# Editing a minibinder against inositol-1-monophosphatase

The target is inositol-1-monophosphatase from Geovibrionaceae.

Target sequence: MITKIEKAVRKAGEHLLDGFNGIKEVSFKGKIDLVTQYDVAVEKILMEELSFLTPEYSFVAEETANEKSDNNKVIYIDPIDGTTNFVHGFPFCCISVGVYDKTEGLCGVVYNPVMGEMYKAEKGGGAYLNDERISASIKSDLSDCLIATGFPCGDNYSTTPEMLIILGRILAETRGIRRAGSAALDLCYTAKGVFDAFYEFNLSPWDIAAGKIIAIESGAKVTGLEISESADLYEKFILSSSTPLHSKIHKLIFS

Starting binder: QMDPMTFNLIMWLLEILEMLREQRERNDDGDDDERERNEELEELVERLIDRVAEQDAEWRAMRGQ

Computed backbone of the complex, before any changes:
Amino acid sequence: MITKIEKAVRKAGEHLLDGFNGIKEVSFKGKIDLVTQYDVAVEKILMEELSFLTPEYSFVAEETANEKSDNNKVIYIDPIDGTTNFVHGFPFCCISVGVYDKTEGLCGVVYNPVMGEMYKAEKGGGAYLNDERISASIKSDLSDCLIATGFPCGDNYSTTPEMLIILGRILAETRGIRRAGSAALDLCYTAKGVFDAFYEFNLSPWDIAAGKIIAIESGAKVTGLEISESADLYEKFILSSSTPLHSKIHKLIFS
Amino acid sequence: QMDPMTFNLIMWLLEILEMLREQRERNDDGDDDERERNEELEELVERLIDRVAEQDAEWRAMRGQ
Repeated sequence: MITKIEKAVRKAGEHLLDGFNGIKEVSFKGKIDLVTQYDVAVEKILMEELSFLTPEYSFVAEETANEKSDNNKVIYIDPIDGTTNFVHGFPFCCISVGVYDKTEGLCGVVYNPVMGEMYKAEKGGGAYLNDERISASIKSDLSDCLIATGFPCGDNYSTTPEMLIILGRILAETRGIRRAGSAALDLCYTAKGVFDAFYEFNLSPWDIAAGKIIAIESGAKVTGLEISESADLYEKFILSSSTPLHSKIHKLIFS
Repeated sequence: QMDPMTFNLIMWLLEILEMLREQRERNDDGDDDERERNEELEELVERLIDRVAEQDAEWRAMRGQ
């Protein structure tokens, strides 16, 4: 299963990379049209290459109208995670594919073709970057930690005060915060121990499906609002971190 | 020289600050409690920008020395 998914993602990643290199040569108005075209094209390539999993598995993907499926077996696709980064030529963008049976993550692939980073994991098999084993951080001291987060773009003030208060708590206790612009890659960077934690509110299931599997298989703890439960893909909050830090960071966020 | 991911955070905080300042200008005759809360948020955002920039400068100084 994962070998065929990796192959499909590499093929789709060639198209993403062509778009990333080509978008530099158009006006800003043309960039918005192009990123929309590349999102649709990359998703179409993925659906075609992954059709060997259908009809047993159903697709849930960013560019389709399907935000949820009644099927227990689902393939979650984000064709370009980090589209703002893509438009602006910042190389922190990726393809994300996660395969689930009910709540059980079976395998995940996150591919950043711009930086040449293939992240993958199967349940029980560990986490890998370019076929080399990776592991989450084991830090236990907040003062040594880099924390990743992200925010929705836009004009909604209703959640901004809480996010600002949380930022203040994190900055006071840690080495710093990073806003990289891709939730899937933030989870992968937690999985390889570059970030010690990642938290974000209001993500879609395709943003986190693959990265969650990779982070868990790296030894990270990944929860939603309830610290004792693995994160559900449809929850409004995710926290991935080194296991020793997890309760400390959760308390810091929700204190 | 600033880390790009740190720069992204500062740019987001500056966007928030701009929106809060615009809201203050639109709501100058509004509810006193709302105005006070928005002024507190502006001050918080300004402190966050300063702290993020300070942490980045400290990090760069450790590497550059």

None of these binders was made or tested, so every structure and outcome is a prediction.

## L9W/L48V

The binder's L9, on helix 1, lay against the target's F151, L167 and I177, while L48, on helix 2, met target L164 and L167. The variant ranked far worse than the start and could not be placed reliably. Tryptophan may have crowded one hydrophobic site, or valine underfilled the other.

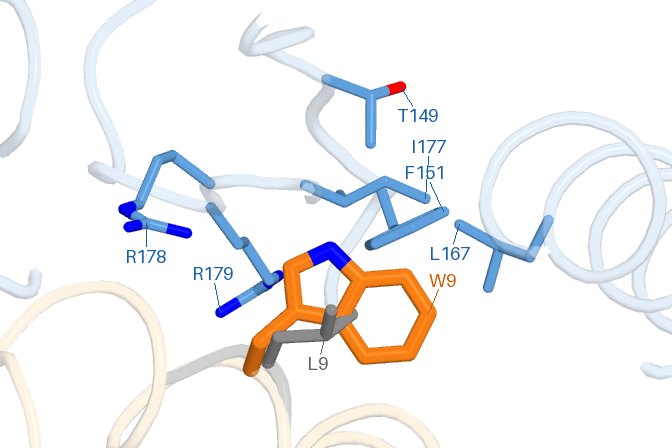
L9W laid onto the starting pose near target F151, L167 and I177, with the old side chain gray, the new one orange and target residues blue. Dashes in these pictures mark polar contacts in a single prediction; the text follows the consensus of the predictions, so the two can differ.

## M19I/N27L/Q55K

On helix 1, M19 touched target Y157, while the loop residue N27 had no lasting partner. Q55, on helix 2, hydrogen-bonded to the target backbone at L171 and T174. This variant ranked better and became the running best. K55 kept both bonds and added packing against L171, plausibly through its longer aliphatic stem. Neither I19 nor L27 engaged the target, though their effects cannot be separated from the lysine's.

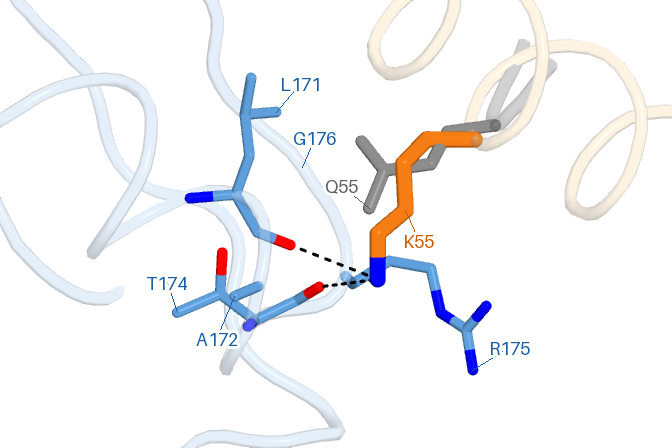
Q55K beside target L171, T174 and R175.

## L13Q/V45I

L13 on helix 1 contacted target L167, and V45 on helix 2 contacted target L164. Changing both gave a far worse ranking, with no dependable pose. Glutamine probably sat poorly among hydrophobic groups, and isoleucine may have needed more room than there was.

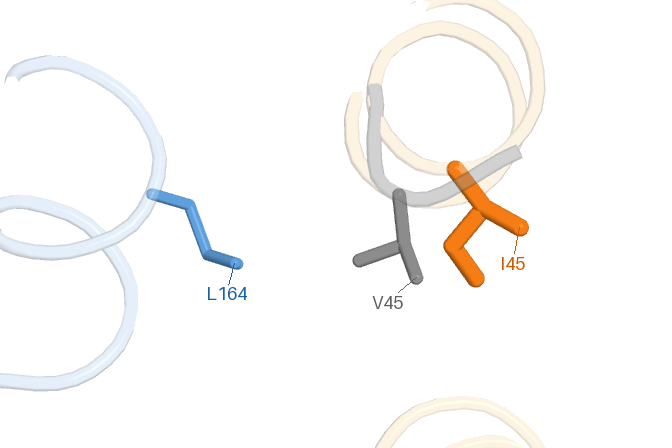
V45I laid onto the earlier pose, beside target L164.

## E15A/I19M/M62H

E15 and I19 had no consistent target contact, whereas M62, late in helix 2, rested against target R175. The variant ranked far worse. The restored M19 found target Y157 again, but H62 let go of R175. Binder M5 also lost its backbone hydrogen bond to target R179, and N8 its packing there, distant changes with no obvious local cause.

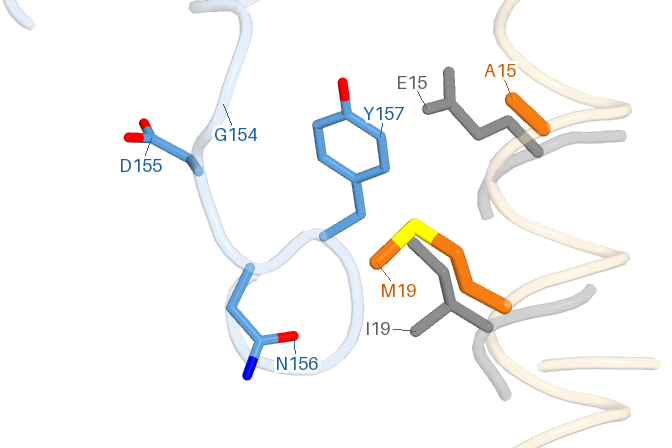
I19M and E15A near target G154, D155, N156 and Y157.

## R51T/E58W

Both edits lay on helix 2, where R51 grazed target L171 and A172 and E58 made no regular contact. The pair ranked worse. T51 settled against L171 and W58 found no partner, so the contacts do not explain the decline.

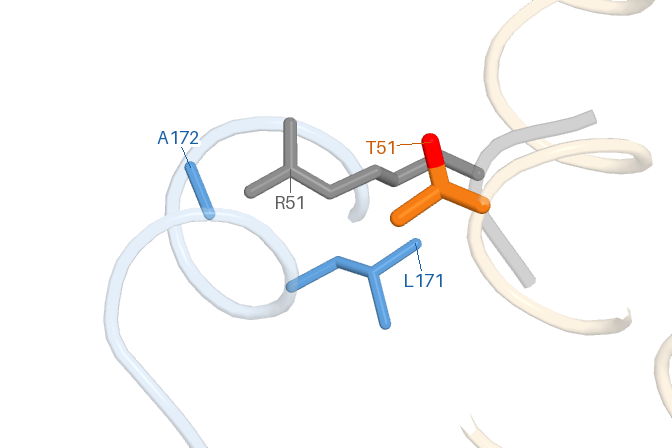
R51T beside target L171 and A172.

## L48Y/E58D

Here L48, which met target L164 and L167, became aromatic, and the unengaged E58 was shortened. The ranking was far worse and the binder's position uncertain. Tyrosine may have fitted badly against the target helix, though aspartate also tends to weaken helices.

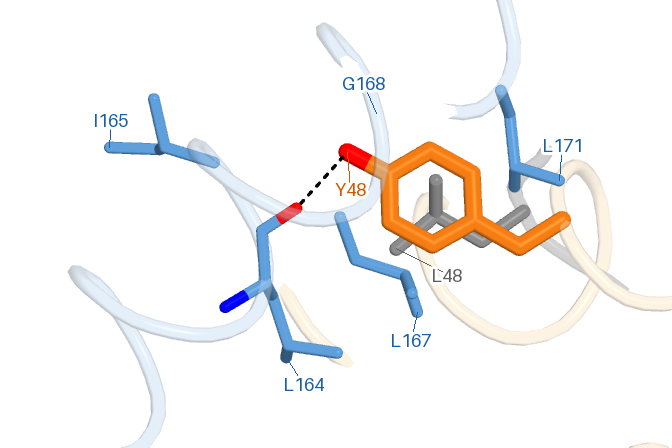
L48Y near target L164, L167, G168 and L171.

## N38I/W59Y

N38, early in helix 2, was not engaging the target, and W59 leaned on target R175. The variant ranked better, taking over as the running best. Y59 preserved that contact, suggesting that a smaller ring was enough to lie against arginine. I38 still had no partner, while the backbone of binder N8 gained a hydrogen bond to target R179. Either edit could have been responsible.

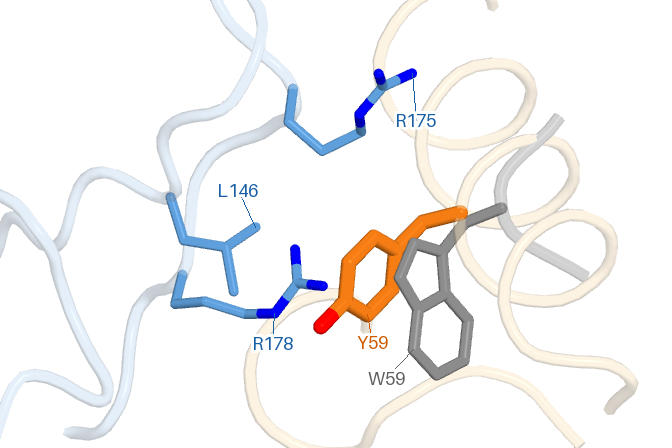
W59Y with target L146, R175 and R178.

## M5F/L9M/I19P

M5, early in helix 1, nestled among target F92, R178, R179, A180 and F195 and shared a backbone hydrogen bond with R179. L9 touched target F151 and I177, and I19 now reached target Y157. This combination ranked far worse, yielding no trustworthy pose. Proline could have broken the helix, and a rigid ring may not fit where methionine did.

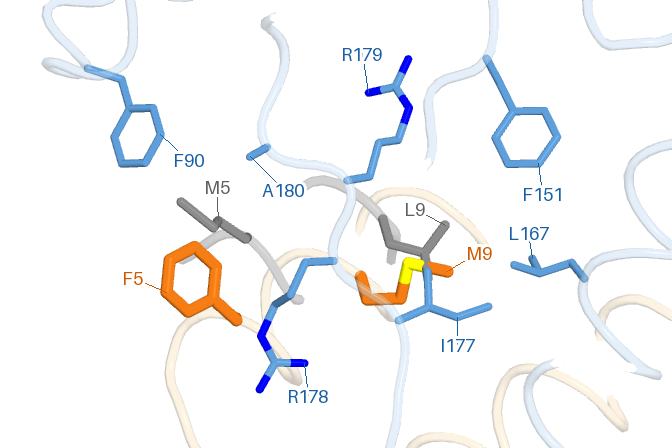
M5F and L9M near target F90, F151, I177 and R179.

## L41A/Y59N

Toward opposite ends of helix 2, L41 contacted target P161 and Y59 contacted target R175. Shrinking both ranked far worse. A41 only brushed P161 and L164, although N59 stayed against R175 and hydrogen-bonded to its backbone. Binder D3 and P4 lost packing with target R178 and F90, and M5 lost its backbone bond. The new hydrogen bond apparently could not make up for the reduced nonpolar surface.

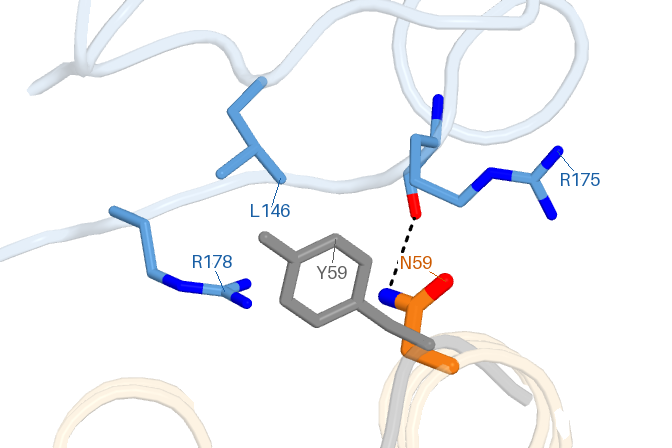
Y59N with target L146, R175 and R178.

## N8D/L9Q/W12L

N8 lay against target R179 and hydrogen-bonded with it. L9 met target F151 and I177, and W12 spanned target F151, L164 and R179. The triple edit ranked far worse, and no convincing complex emerged. Aspartate might seem to suit an arginine, but it lacks asparagine's side-chain donor, and the other edits stripped hydrophobic bulk from helix 1.

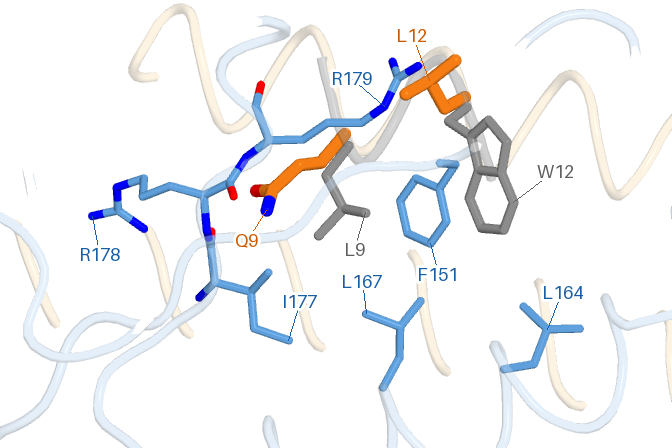
L9Q and W12L laid onto the earlier pose, near target F151, L167 and R179.

## N8M/K55W

Both old side chains hydrogen-bonded to the target backbone, N8 at R179 and K55 at L171 and T174. Their replacement ranked far worse and left the pose unresolved. Methionine cannot make such a bond, and a bulky indole probably could not reproduce lysine's reach.

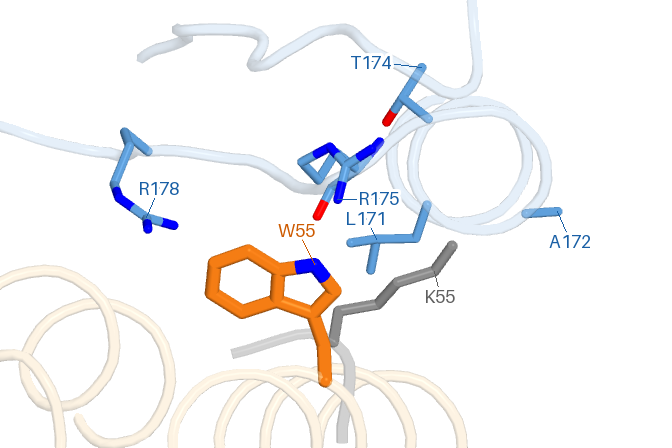
K55W near target L171, T174 and R175.

## N8S/I16A/Q23E

Along helix 1, N8 bonded to target R179, I16 touched target Y157 and T160, and Q23 had no stable partner. The result ranked better and was the new running best. S8 kept the existing bonds and added one to the R179 side chain, as suits a small hydroxyl that both donates and accepts. A16 only skimmed target T160 and L164, perhaps making room for Y157, which now met binder E23, E34 and I38. Binder W12 also reached target M163, although D3, L9 and L48 each lost some packing. No edit was tried alone.

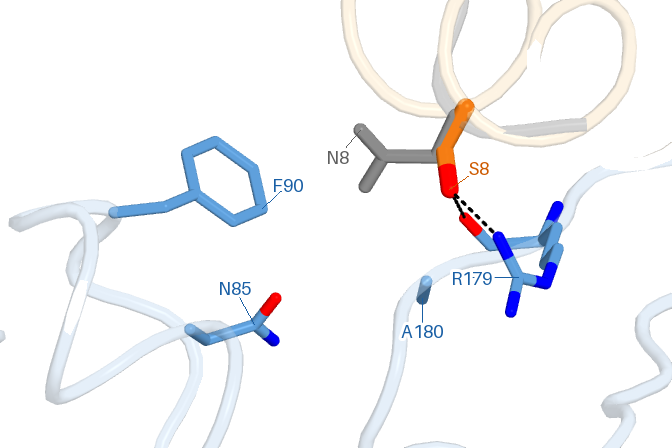
N8S near target F90, R179 and A180.

## A16L/I19L/L48M

A16 lightly touched target T160 and L164, I19 lay along the target loop at D155, N156 and Y157, and L48 loosely met target L164, L167, G168 and L171. The variant ranked far worse. L16 packed against T160 and M48 against L164 and L167, but L19 kept only D155. Despite gains elsewhere, binder S8 lost a bond to target R179, while L9 and W12 lost L167 and L164. Fuller local packing may have displaced helix 1.

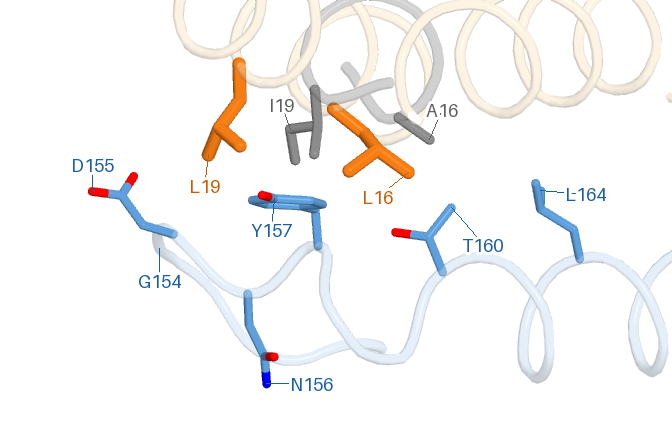
I19L and A16L near target D155, Y157, T160 and L164.

## M5Y/E15L

M5 occupied its pocket among target F92, F195 and R178 to A180, and E15 now hydrogen-bonded to the backbone of target G154. These edits ranked far worse. Y5 met F90, R178 and A180 but lost F92, F195 and the backbone bond to R179, and L15 touched nothing consistently. Binder P4, T6 and S8 lost contacts too, suggesting that the ring unseated the start of the helix.

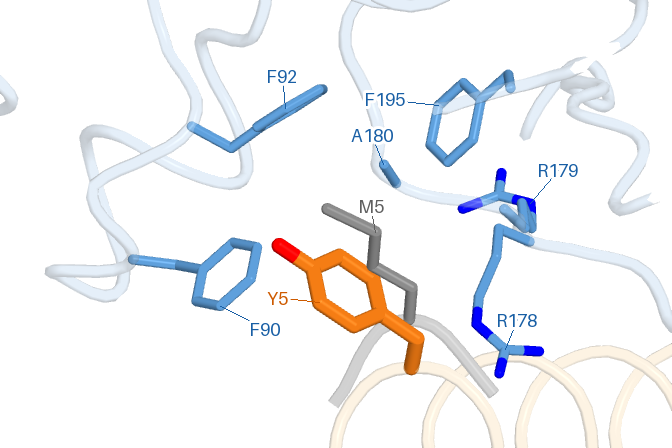
M5Y among target F90, F92, R179 and F195.

## I19K/L44W/L48N

I19 lined the target loop from D155 to Y157, L44 on helix 2 contacted target L164, and L48 sat lightly on the same target helix. Again the variant ranked far worse. K19 left the loop despite the nearby aspartate. W44 bonded to the L164 backbone and met I165 and G168, while N48 touched only L171. Binder S8 and L9 lost contacts with target R179 and L167, so the altered packing probably shifted both helices.

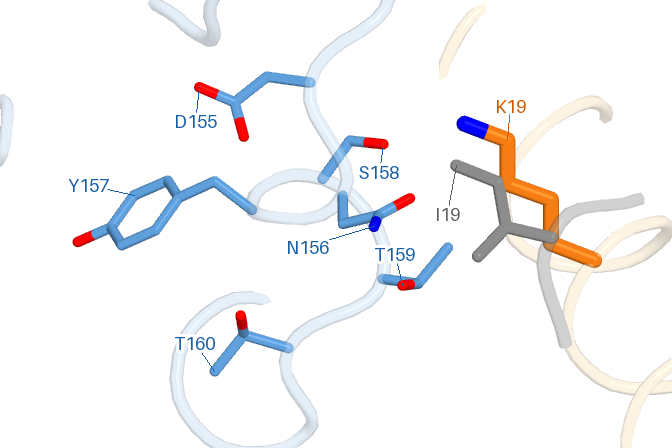
I19K near target D155, N156 and Y157.

## E23S/Y59E

E23 lay against target Y157, and Y59 against target L146 and R175. The pair ranked far worse. E59 formed a salt bridge with target R178 but gave up both of the ring's contacts, and S23 fell away from Y157. An exposed ion pair was seemingly a poor trade for that packing.

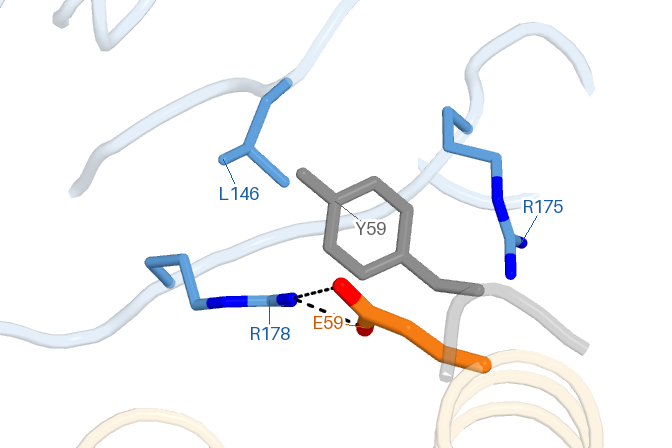
Y59E with target L146, R175 and R178.

## V45A/V52S

Two valines on helix 2 were trimmed: V45, which touched target L164, and V52, which touched target L171. This variant ranked better and became the running best. A45 still reached L164, while S52 only grazed L171. Binder L41 gained target I165, and L48 gained L167 and G168, as though smaller side chains had let the helix settle closer.

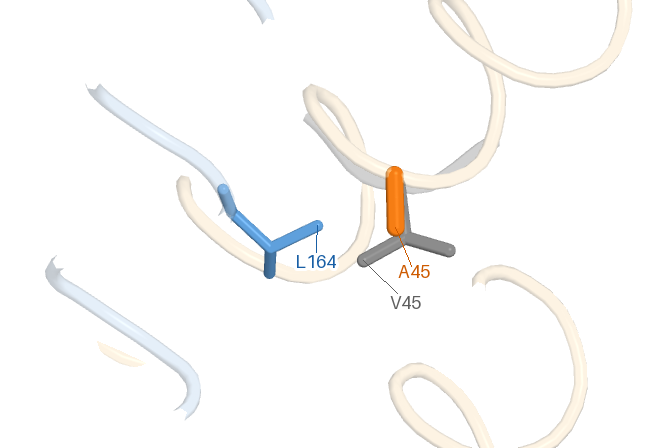
V45A beside target L164.

## What the target wants

That last variant was the overall best, ranking far better than the start with a confidently predicted interface. It carried N8S/I16A/M19I/Q23E/N27L/N38I/V45A/V52S/Q55K/W59Y.

Final binder: QMDPMTFSLIMWLLEALEILREERERLDDGDDDERERIEELEELAERLIDRSAEKDAEYRAMRGQ

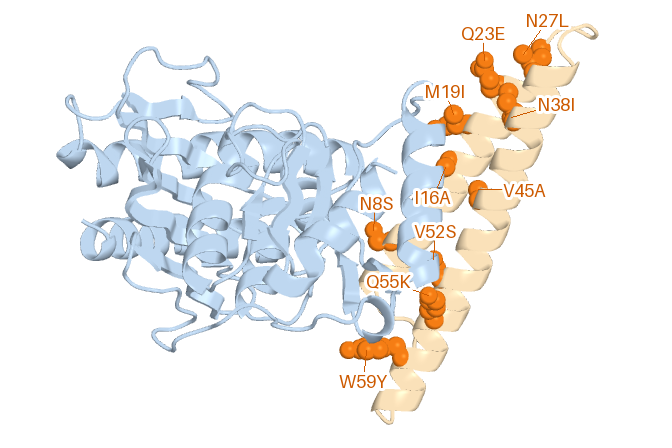
The final complex, target pale blue and binder pale orange, with side chains that differ from the start as orange spheres.

The predictions favor a binder anchored early in helix 1. That means flexible M5 in the pocket formed by target F90, F92 and F195, a small hydrogen-bonding residue at 8 for target R179, and D3 and T6 facing target R178. Binder L9 and W12 should cover the hydrophobic patch around target F151 and L167, with I19 and E23 meeting target Y157.

On helix 2, they favor leucines at 41, 44 and 48 against the target helix from P161 to L171, with room left by small residues at 45 and 52, as at 16 on helix 1. Beyond these, K55 bonds to the target backbone, while an aromatic at 59 and M62 lie against target R175.

Avoid rings at 5, replacements for L9 or L48, and trading packing at 59 for a polar contact. Every variant with such an edit ranked far worse, although each carried other edits that may share the blame.